Edits to a nanobody against Pcc1, design by design

The target is the transcription factor Pcc1 from Thermoprotei, possibly one domain of the full protein.

Target sequence: MVYKVVIIVGGVSNDLLNTLYSALKPEEFIKAKGINVTINKSYDETKLIIVLEAPTISSIRAVLNSTLRLSKLVIDSIENI

Starting nanobody, numbered sequentially from its first residue: QVQLVESGGGLVQAGGTLKLSCAASGSIEAILEMAWYRQAPGKQRELVASILINGDTTYADSVKGRFTISKDNAENTLYLRMNSLKPEDTAVYYCKALVIDESNFGDYWGQGTQVTVSS

Computed backbone of the complex, before any changes:
């Protein structure tokens, strides 16, 4: 069983989008058993598409929470400029 | 493996209408985004319209109000209704899709269908 979560991030400036992309992209290289993170921009480059995969409810919750916390850190750092 | 096959291209008079189709087949778990691109002779391929899995659509400025992108999720088929066609719309139209298949996640392209608009 593979649990999948798709996060679409939109309604943000191009600057914030690119910063989120750069900050989250390293997550694709974190390989744990059955856990995958994939980050793409939408075709018009206005949105971020994040796909999370994990083998258990516990692991999908963990990777989802980690992704959201990192995204919040990035958003907070941009909005304080 | 996923395949995209375009159809519905052809020759049409300026002011006319065409409807393009793109059928996606293969081991598809989800299609996250689909789009139409076009390439006129001597030009770079450009985004015409896109539709996300949630139904959000985007159009190039040059086609807004004339073209409509839509999809049939049950048939995994993308459409482009093109109204008020102009000679400048002459191009090869390509379908693109961002697909989750069994163990892969990536973009797929169709072969293209020719649209020719005569004055």
């Amino acid at each position: 069983m593979v649990y999948k979560v798709v996060i679409i991030v939109g309604g943000v400036s191009n600057d914030l989008l690119n910063t989120l992309y750069s900050a989250l992209k390293p997550e694709e290289f974190i390989k744990a058993k059955g856990i995958n993170v994939t980050i793409n921009k939408s075709y018009d480059e206005t949105k971020l598409i994040i796909v999370l995969e994990a083998p258990t409810i516990s692991s999908i919750r963990a990777v989802l929470n980690s992704t959201l916390r990192l995204s919040k850190l990035v958003i907070d750092s941009i909005e304080n400029i | 493996q996923v395949q995209l096959v375009e159809s519905g291209g052809g020759l049409v008079q300026a002011g006319g209408t065409l409807k393009l189709s793109c059928a996606a087949s293969g081991s598809i778990e989800a299609i996250l985004e689909m789009a139409w691109y076009r390439q006129a002779p001597g030009k770079q391929r450009e985004l015409v319209a896109s539709i996300l899995i949630n139904g959000d659509t985007t159009y190039a400025d040059s086609v807004k109000g004339r073209f409509t992108i839509s999809k049939d999720n049950a048939e995994n088929t993308l459409y482009l209704r093109m109204n008020s066609l102009k000679p400048e719309d002459t191009a090869v139209y390509y379908c693109k899709a961002l697909v989750i298949d069994e163990s892969n996640f990536g973009d797929y392209w169709g072969q293209g269908t020719q649209v020719t608009v005569s004055s």

Every structure and every change in binding described here is computed, coming from a model that scores predicted interfaces, and none has been measured.

1. Design 1 makes two edits to the parent (the best design so far, here the starting one): alanine 35 to isoleucine in CDR1 and phenylalanine 105 to leucine in CDR3. It is predicted to bind far worse. In the parent, Ala35 sits against the target's Tyr43, while Phe105 covers the target's Thr38, Asn40 and Val51. The model finds no reliable placement for the variant, so new contacts cannot be read. Leucine is smaller than phenylalanine and not aromatic, which may cost cover on the strands, but the two edits are not separated. The parent stays.

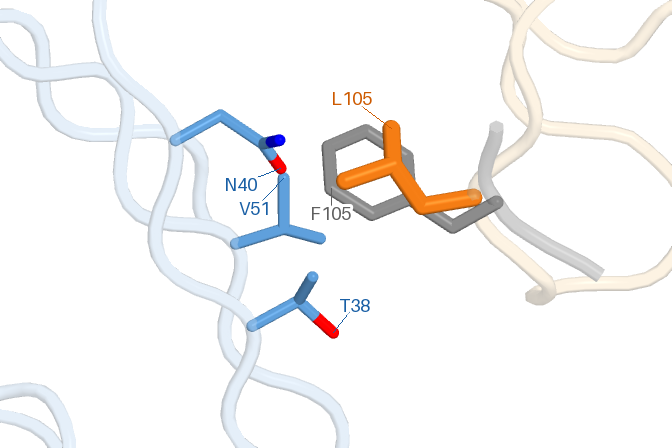
Phenylalanine 105 to leucine, old side chain gray, new one orange and the target's Thr38, Asn40 and Val51 blue, with the variant laid onto the earlier design's pose. These views use one predicted model apiece and draw its polar contacts as dashes; only those that persist from model to model count as bonds in the text.

2. Design 2 carries leucine 32 to aspartate in CDR1 and leucine 98 to isoleucine in CDR3. The pair is predicted to be strongly deleterious. Leu32 rests on the target's Val6, and Leu98 hydrogen-bonds through its backbone to the target's Tyr43. With the edits, the binder has no dependable position on the target. A charged aspartate is probably a poor match for greasy Val6, though isoleucine 98 may contribute too. Neither edit is kept.

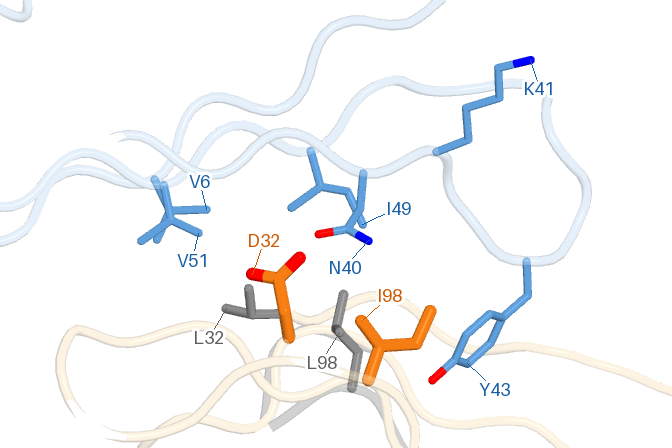
Leucine 32 to aspartate and leucine 98 to isoleucine, laid onto the earlier design's pose, near the target's Val6, Asn40, Lys41, Tyr43, Ile49 and Val51.

3. Design 3 changes two CDR2 residues, leucine 52 to glutamine and aspartate 56 to alanine. It is predicted to bind far worse than the parent. Leu52 lies against the target's Lys47, and Asp56 only grazes that same lysine. The model cannot place the variant with confidence. One edit swaps a greasy side chain for a polar one and the other removes a negative charge near a lysine; either loss might matter, and this design cannot say which. The parent is unchanged.

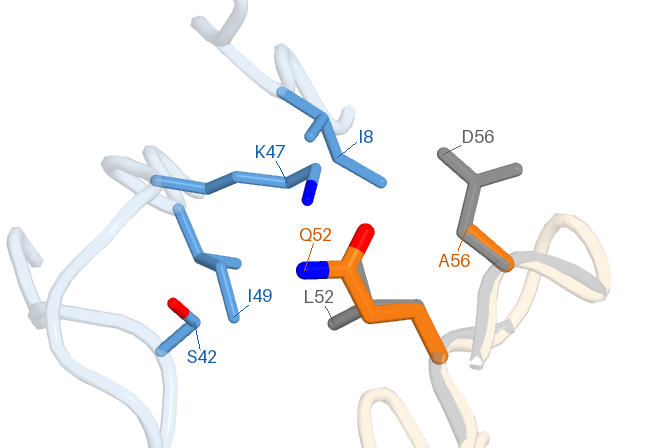
Leucine 52 to glutamine and aspartate 56 to alanine, laid onto the earlier design's pose, with the target's Ile8, Ser42, Lys47 and Ile49.

4. Design 4 has a single edit, aspartate 56 to serine in CDR2. This one is predicted to be strongly deleterious by itself. The aspartate has only a slight contact with the target's Lys47 in the parent, and the serine variant yields no trustworthy pose. Serine is polar but uncharged, so the likeliest reason is the loss of a negative charge facing Lys47, although so large a drop is more than that faint contact would suggest. Aspartate 56 remains.

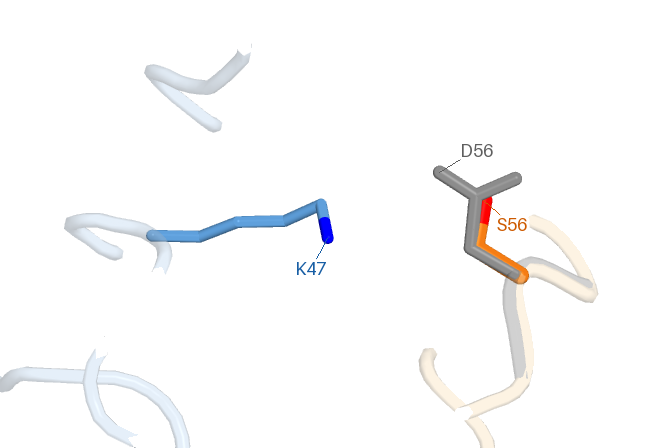
Aspartate 56 to serine, laid onto the earlier design's pose, beside the target's Lys47.

5. Design 5 tests leucine 98 to isoleucine in CDR3 alone. It is predicted to bind worse, though not by as much as the designs before it. Leu98 contributes a backbone hydrogen bond to the target's Tyr43, and after the edit the model is no longer sure how the binder sits. The two side chains are equally greasy and equal in size, so the contacts do not explain the loss. The parent keeps leucine.

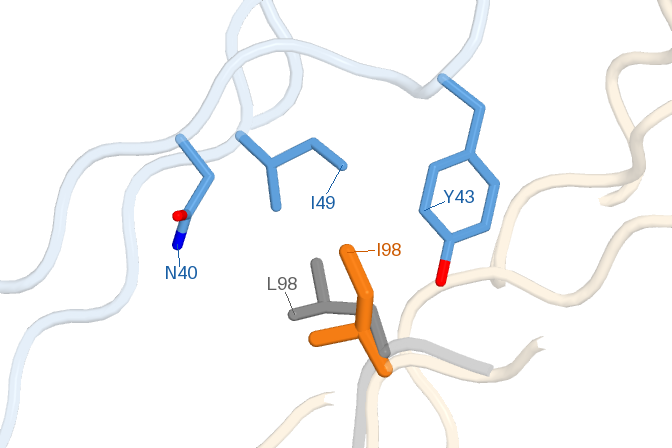
Leucine 98 to isoleucine, near the target's Asn40, Tyr43 and Ile49.

6. Design 6 combines aspartate 56 to glutamate in CDR2 with leucine 98 to isoleucine in CDR3. It is predicted to bind far worse. Asp56 lightly touches the target's Lys47, and Leu98 holds Tyr43 through its backbone; no firm pose survives the change. Isoleucine 98 is already predicted to be harmful alone, and glutamate evidently does not rescue it. Glutamate keeps the negative charge but is longer, so length may matter here as well as charge. Both edits are dropped.

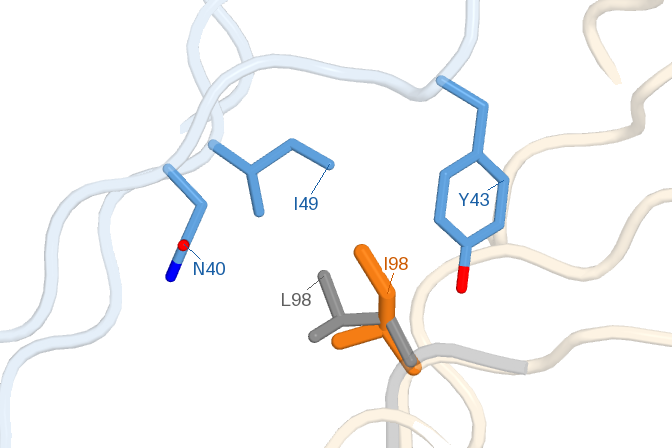
Leucine 98 to isoleucine in the design that also carries aspartate 56 to glutamate, near the target's Asn40, Tyr43 and Ile49.

7. Design 7 makes one edit, valine 99 to threonine in CDR3. It is predicted to be beneficial, and threonine 99 joins the parent. Neither side chain has a steady contact with the target, so any effect is indirect. Elsewhere, Leu32 now reaches the target's Val51 and Asn54 reaches Ile8, while Ile100 lets go of Val51. Threonine is close to valine in size but more polar, which may suit a position off the interface; the contacts do not settle it.

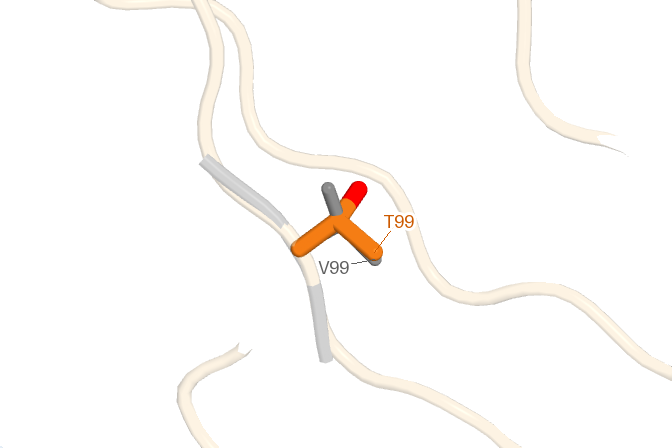
Valine 99 to threonine, with no target residue close enough to be drawn.

8. Design 8 edits CDR3 twice, isoleucine 100 to histidine and phenylalanine 105 to glycine. The pair is predicted to bind better, and both edits enter the parent. Ile100 had rested on the target's Lys4; His100 hydrogen-bonds to that lysine and also covers Thr38 and Val51. Phe105 had covered Thr38 and Val51, and glycine touches nothing steadily. Leu98 gains contact with Tyr43, while Glu29 loses its salt bridge with Lys4. Histidine's polar ring plausibly suits this mixed patch, but the pair cannot show whether glycine helps or hurts.

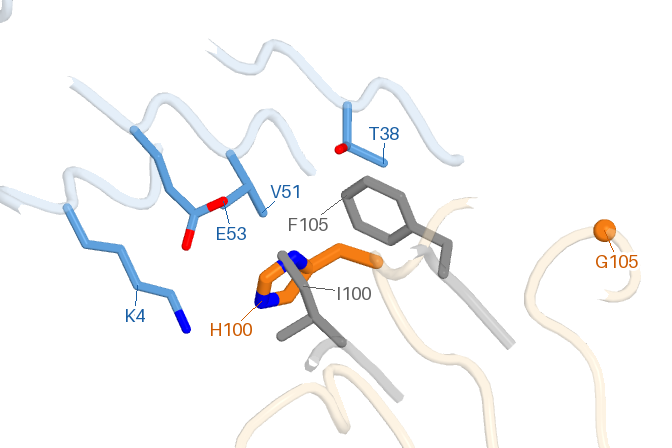
Isoleucine 100 to histidine and phenylalanine 105 to glycine, with the old binder laid onto the new pose, near the target's Lys4, Thr38, Val51 and Glu53.

9. Design 9 brings glutamate 33 to lysine in CDR1 and leucine 98 to tyrosine in CDR3. It is predicted to be strongly deleterious. Glu33 sits against the target's Ser42 and Tyr43 and hydrogen-bonds to the backbone of Tyr43. Leu98 covers Asn40 and Tyr43 and adds its own backbone hydrogen bond to Tyr43. The variant has no confident placement. Lysine reverses the charge at position 33, a likely problem, but tyrosine 98 could share the blame. The parent stands.

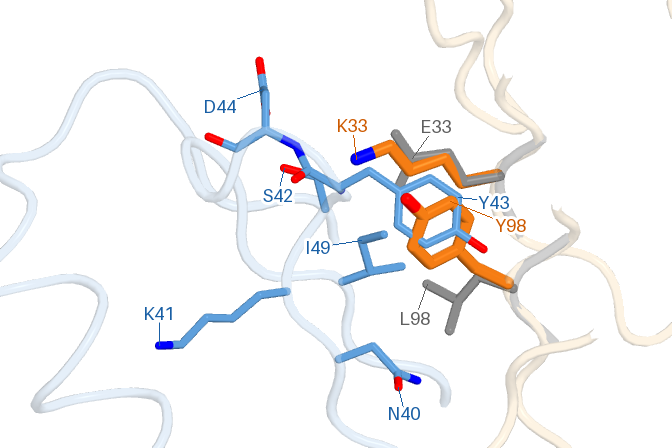
Glutamate 33 to lysine and leucine 98 to tyrosine, laid onto the earlier design's pose, with the target's Asn40, Lys41, Ser42, Tyr43, Asp44 and Ile49.

10. Design 10 pairs leucine 32 to isoleucine in CDR1 with histidine 100 to leucine in CDR3. It is predicted to bind far worse. Leu32 covers the target's Ile49 and Val51, but isoleucine keeps only Ile49. Leucine 100 covers Thr38, Asn40 and Val51 yet gives up everything His100 had with Lys4, including the hydrogen bond. A greasy side chain cannot make that bond, which may be part of the cost. Ser50's new contact with Tyr43 does not make up for it. Neither edit is carried on.

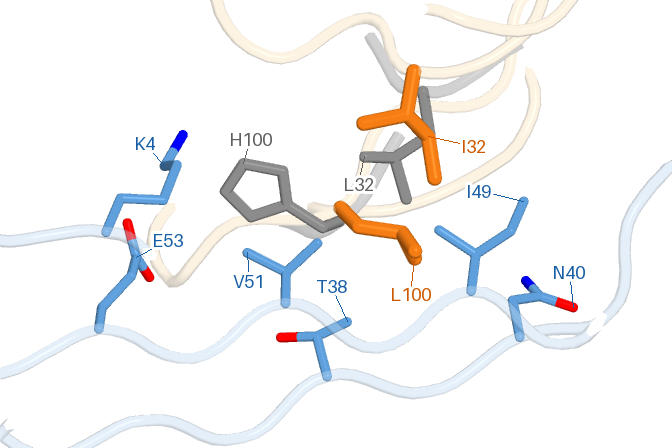
Histidine 100 to leucine and leucine 32 to isoleucine, near the target's Lys4, Thr38, Asn40, Ile49, Val51 and Glu53.

11. Design 11 changes histidine 100 to aspartate in CDR3. The edit is predicted to be neutral, and the parent keeps histidine. Aspartate trades the hydrogen bond with the target's Lys4 for a salt bridge and still touches Thr38, but it loses Val51 and comes close to the target's Glu53. Thr58 also loses its hydrogen bond to Asp44. Attraction to Lys4 is probably offset by repulsion from the like-charged Glu53.

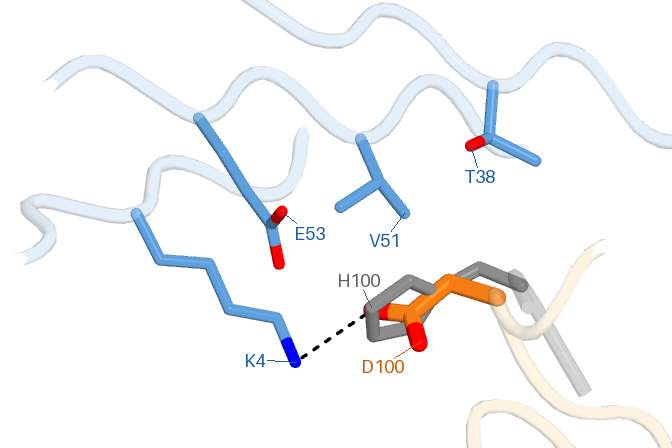
Histidine 100 to aspartate, near the target's Lys4, Thr38, Val51 and Glu53.

12. Design 12 makes the edits leucine 52 to phenylalanine in CDR2 and histidine 100 to lysine in CDR3. Together they are predicted to be strongly deleterious. Leu52 now covers the target's Ile8, Lys47 and Ile49, and His100 bonds to Lys4 while resting on Thr38 and Val51. The model offers no settled pose for the variant. Lysine 100 would bring a positive charge towards Lys4, a plausible source of repulsion, but the larger phenylalanine may be at fault as well. The parent does not change.

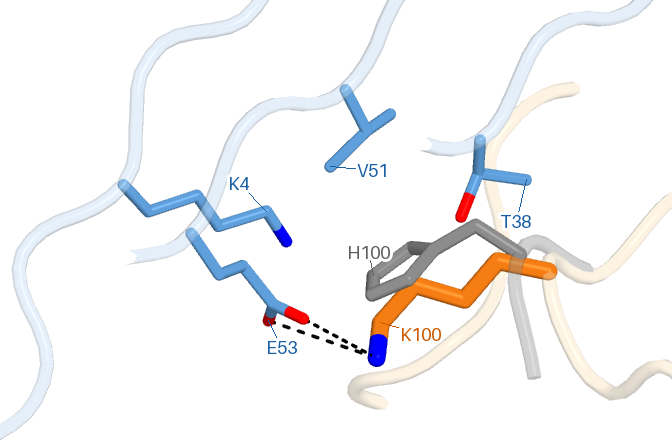
Histidine 100 to lysine, near the target's Lys4, Thr38, Val51 and Glu53.

13. Design 13 puts histidine in place of leucine 52 in CDR2 and phenylalanine in place of threonine 99 in CDR3. It is predicted to bind far worse than the parent. Leu52 spans the target's Ile8, Lys47 and Ile49, whereas Thr99 just brushes Asn40. No credible pose emerges. Histidine is more polar than leucine and may fit the two isoleucines less well; the bulk of phenylalanine 99 is an equally open suspect. Both edits are left behind.

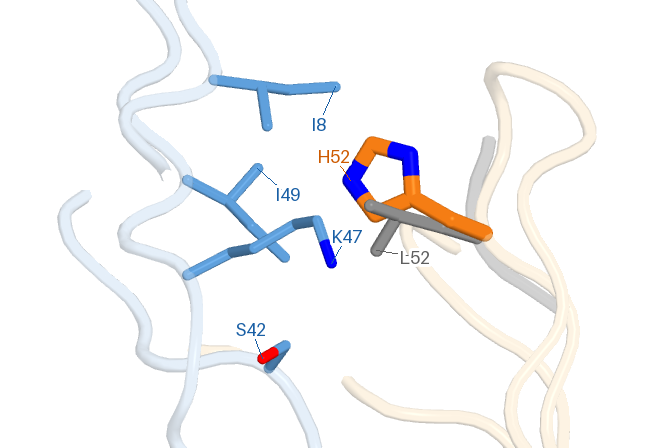
Leucine 52 to histidine, laid onto the earlier design's pose, with the target's Ile8, Ser42, Lys47 and Ile49.

14. Design 14 takes glutamate 33 to histidine in CDR1 and threonine 58 to lysine in CDR2. The combination is predicted to be strongly deleterious. Glu33 touches the target's Ser42 and Tyr43 and bonds to Tyr43's backbone; Thr58 rests on Asp44 and hydrogen-bonds to it. The variant cannot be placed reliably. Lysine's charge is opposite to that of Asp44, so charge at position 58 does not explain the result, and losing glutamate 33 may weigh more. The parent is retained.

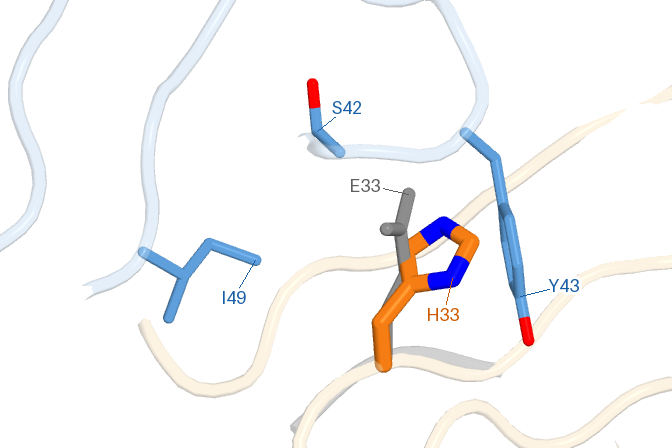
Glutamate 33 to histidine, laid onto the earlier design's pose, with the target's Ser42, Tyr43 and Ile49.

15. Design 15 joins asparagine 54 to aspartate in CDR2 with glycine 105 to phenylalanine in CDR3, the latter restoring the starting residue. It is predicted to bind better, and both edits are carried forward. Aspartate 54 stays against the target's Ile8, as asparagine did. Phenylalanine 105 covers Thr38, Ile39, Asn40 and Val51, where glycine had no steady contact. Glu29 regains its salt bridge with Lys4 but lies near like-charged Glu53, Leu32 gains Val6, and His100 leaves off packing against Thr38. The large aromatic side chain probably helps by covering the strands, though aspartate's share is unknown.

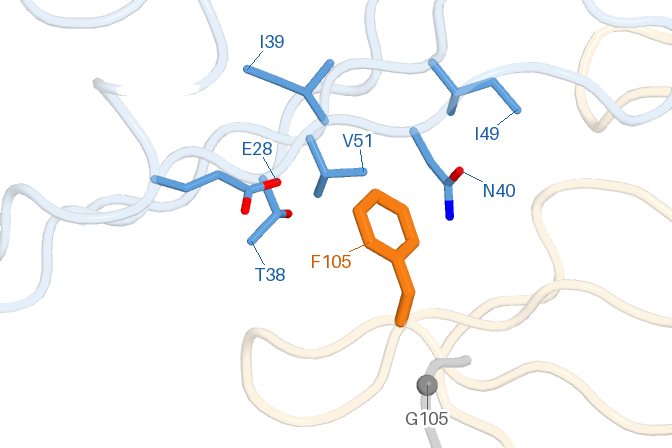
Glycine 105 to phenylalanine, with the old binder laid onto the new pose, near the target's Glu28, Thr38, Ile39, Asn40, Ile49 and Val51.

16. Design 16 edits leucine 32 to phenylalanine in CDR1. By itself, this is predicted to be strongly deleterious. Leucine touches the target's Val6 and Ile49; phenylalanine keeps Val6 and exchanges Ile49 for Val51. The larger changes lie nearby: Leu98 no longer covers Tyr43, and His100 loses both its backbone and side-chain hydrogen bonds to Lys4. The bigger ring may crowd CDR3 out of place. Leucine 32 stays.

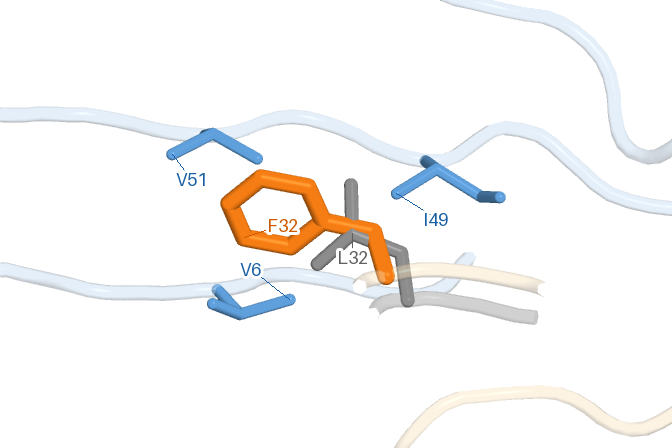
Leucine 32 to phenylalanine, near the target's Val6, Ile49 and Val51.

17. Design 17 has leucine 52 to isoleucine in CDR2 and histidine 100 to tyrosine in CDR3. It is predicted to bind far worse. Leu52 covers the target's Ile8, Lys47 and Ile49, and isoleucine retains only Lys47. Tyrosine 100 still rests on Lys4, Val51 and Glu53 and gains a hydrogen bond to Glu53, but the bonds His100 made to Lys4 and Thr38 are gone. Leu32 also leaves Val6. Lost greasy cover and lost polar contacts could both contribute. The parent keeps its leucine and histidine.

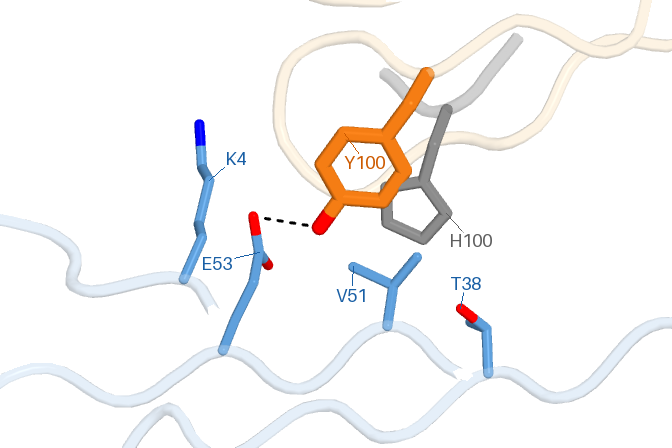
Histidine 100 to tyrosine, near the target's Lys4, Thr38, Val51 and Glu53.

18. Design 18 replaces alanine 35 with glutamate in CDR1. The edit is predicted to be strongly deleterious. Glutamate still rests on the target's Tyr43, as alanine does, yet Leu47 loses Asp44 and His100 loses its backbone hydrogen bond to Lys4. A longer, charged side chain probably fits badly where a very small one sat. Alanine 35 is kept.

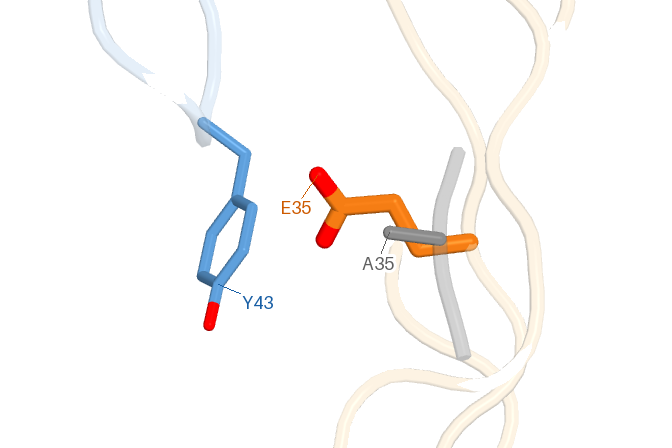
Alanine 35 to glutamate, beside the target's Tyr43.

19. Design 19 introduces two arginines in CDR3, leucine 98 to arginine and asparagine 104 to arginine. It is predicted to bind better, and both edits are accepted. Arginine 98 keeps the backbone hydrogen bond to the target's Tyr43 and the contact with its side chain, while its own side chain adds a hydrogen bond to the backbone of Lys41. Arginine 104 merely skims Thr38. Phe105 extends to Ile49, but Glu29 loses its salt bridge with Lys4 and Leu32 loses Val6. The added bond to Lys41 is a likely gain; arginine 104's part is unresolved.

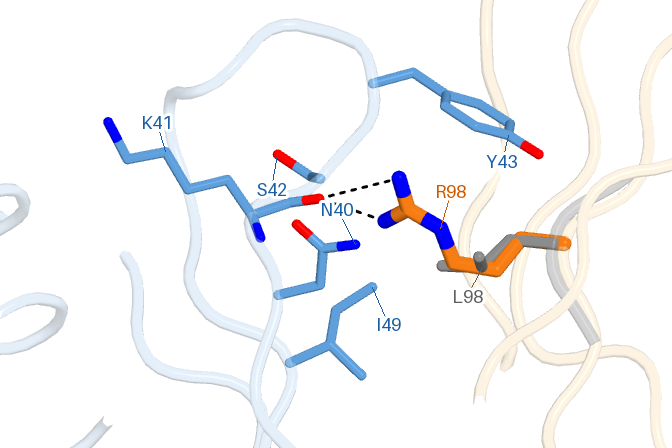
Leucine 98 to arginine, near the target's Asn40, Lys41, Ser42, Tyr43 and Ile49.

Design 19 is the best overall and is predicted to bind far better than the starting nanobody. It differs from the start by aspartate 54, arginine 98, threonine 99, histidine 100 and arginine 104; position 105 is phenylalanine again.

Final sequence: QVQLVESGGGLVQAGGTLKLSCAASGSIEAILEMAWYRQAPGKQRELVASILIDGDTTYADSVKGRFTISKDNAENTLYLRMNSLKPEDTAVYYCKARTHDESRFGDYWGQGTQVTVSS

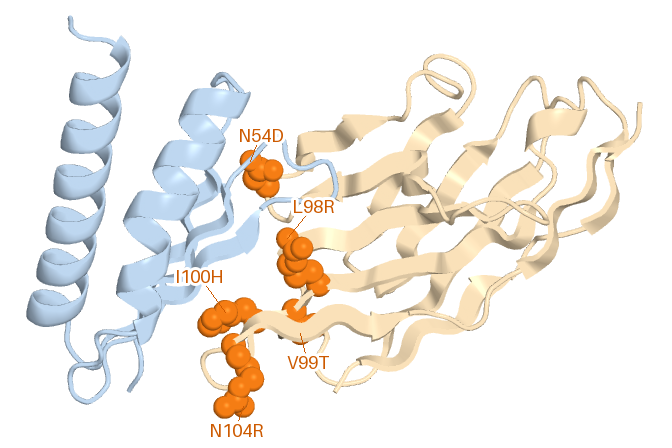
The whole final complex, target pale blue and binder pale orange, with the side chains that differ from the start as orange spheres.

What this target wants from a binder

The predictions favor a binder that surrounds the target's Tyr43. Glu33, small Ala35, Leu47, Lys96, Arg98 and Asp107 all meet it, with backbone hydrogen bonds from positions 97 and 98. Glutamate at 35 is predicted to be harmful alone. Lysine and histidine at 33 fail only in pairs, so the case for glutamate there is strong but not isolated.

Beside that centre, the target's Ile8, Lys47 and Ile49 favor leucine at 52: glutamine, phenylalanine, histidine and isoleucine all fail, though always with a second edit. Aspartate at 56, which ends in a salt bridge with Lys47, is better supported, since serine fails alone. Leucine at 32 also looks best, as phenylalanine fails alone.

Over the strands, phenylalanine at 105 offers broad cover of Thr38, Ile39, Asn40, Ile49 and Val51, although glycine was tolerated in one favorable pair. Position 100 lies between Lys4 and Glu53 and favors a polar side chain able to deal with both. Histidine does this, aspartate is predicted to be equal, and leucine, lysine and tyrosine appear only in failed pairs. At 98, isoleucine is harmful alone, while arginine appears in a favorable pair. Threonine at 99 helps without a steady contact.

The things to avoid are bulk at 35 or 32, loss of the negative charge at 56, and, more tentatively, a positive charge at 100 facing Lys4.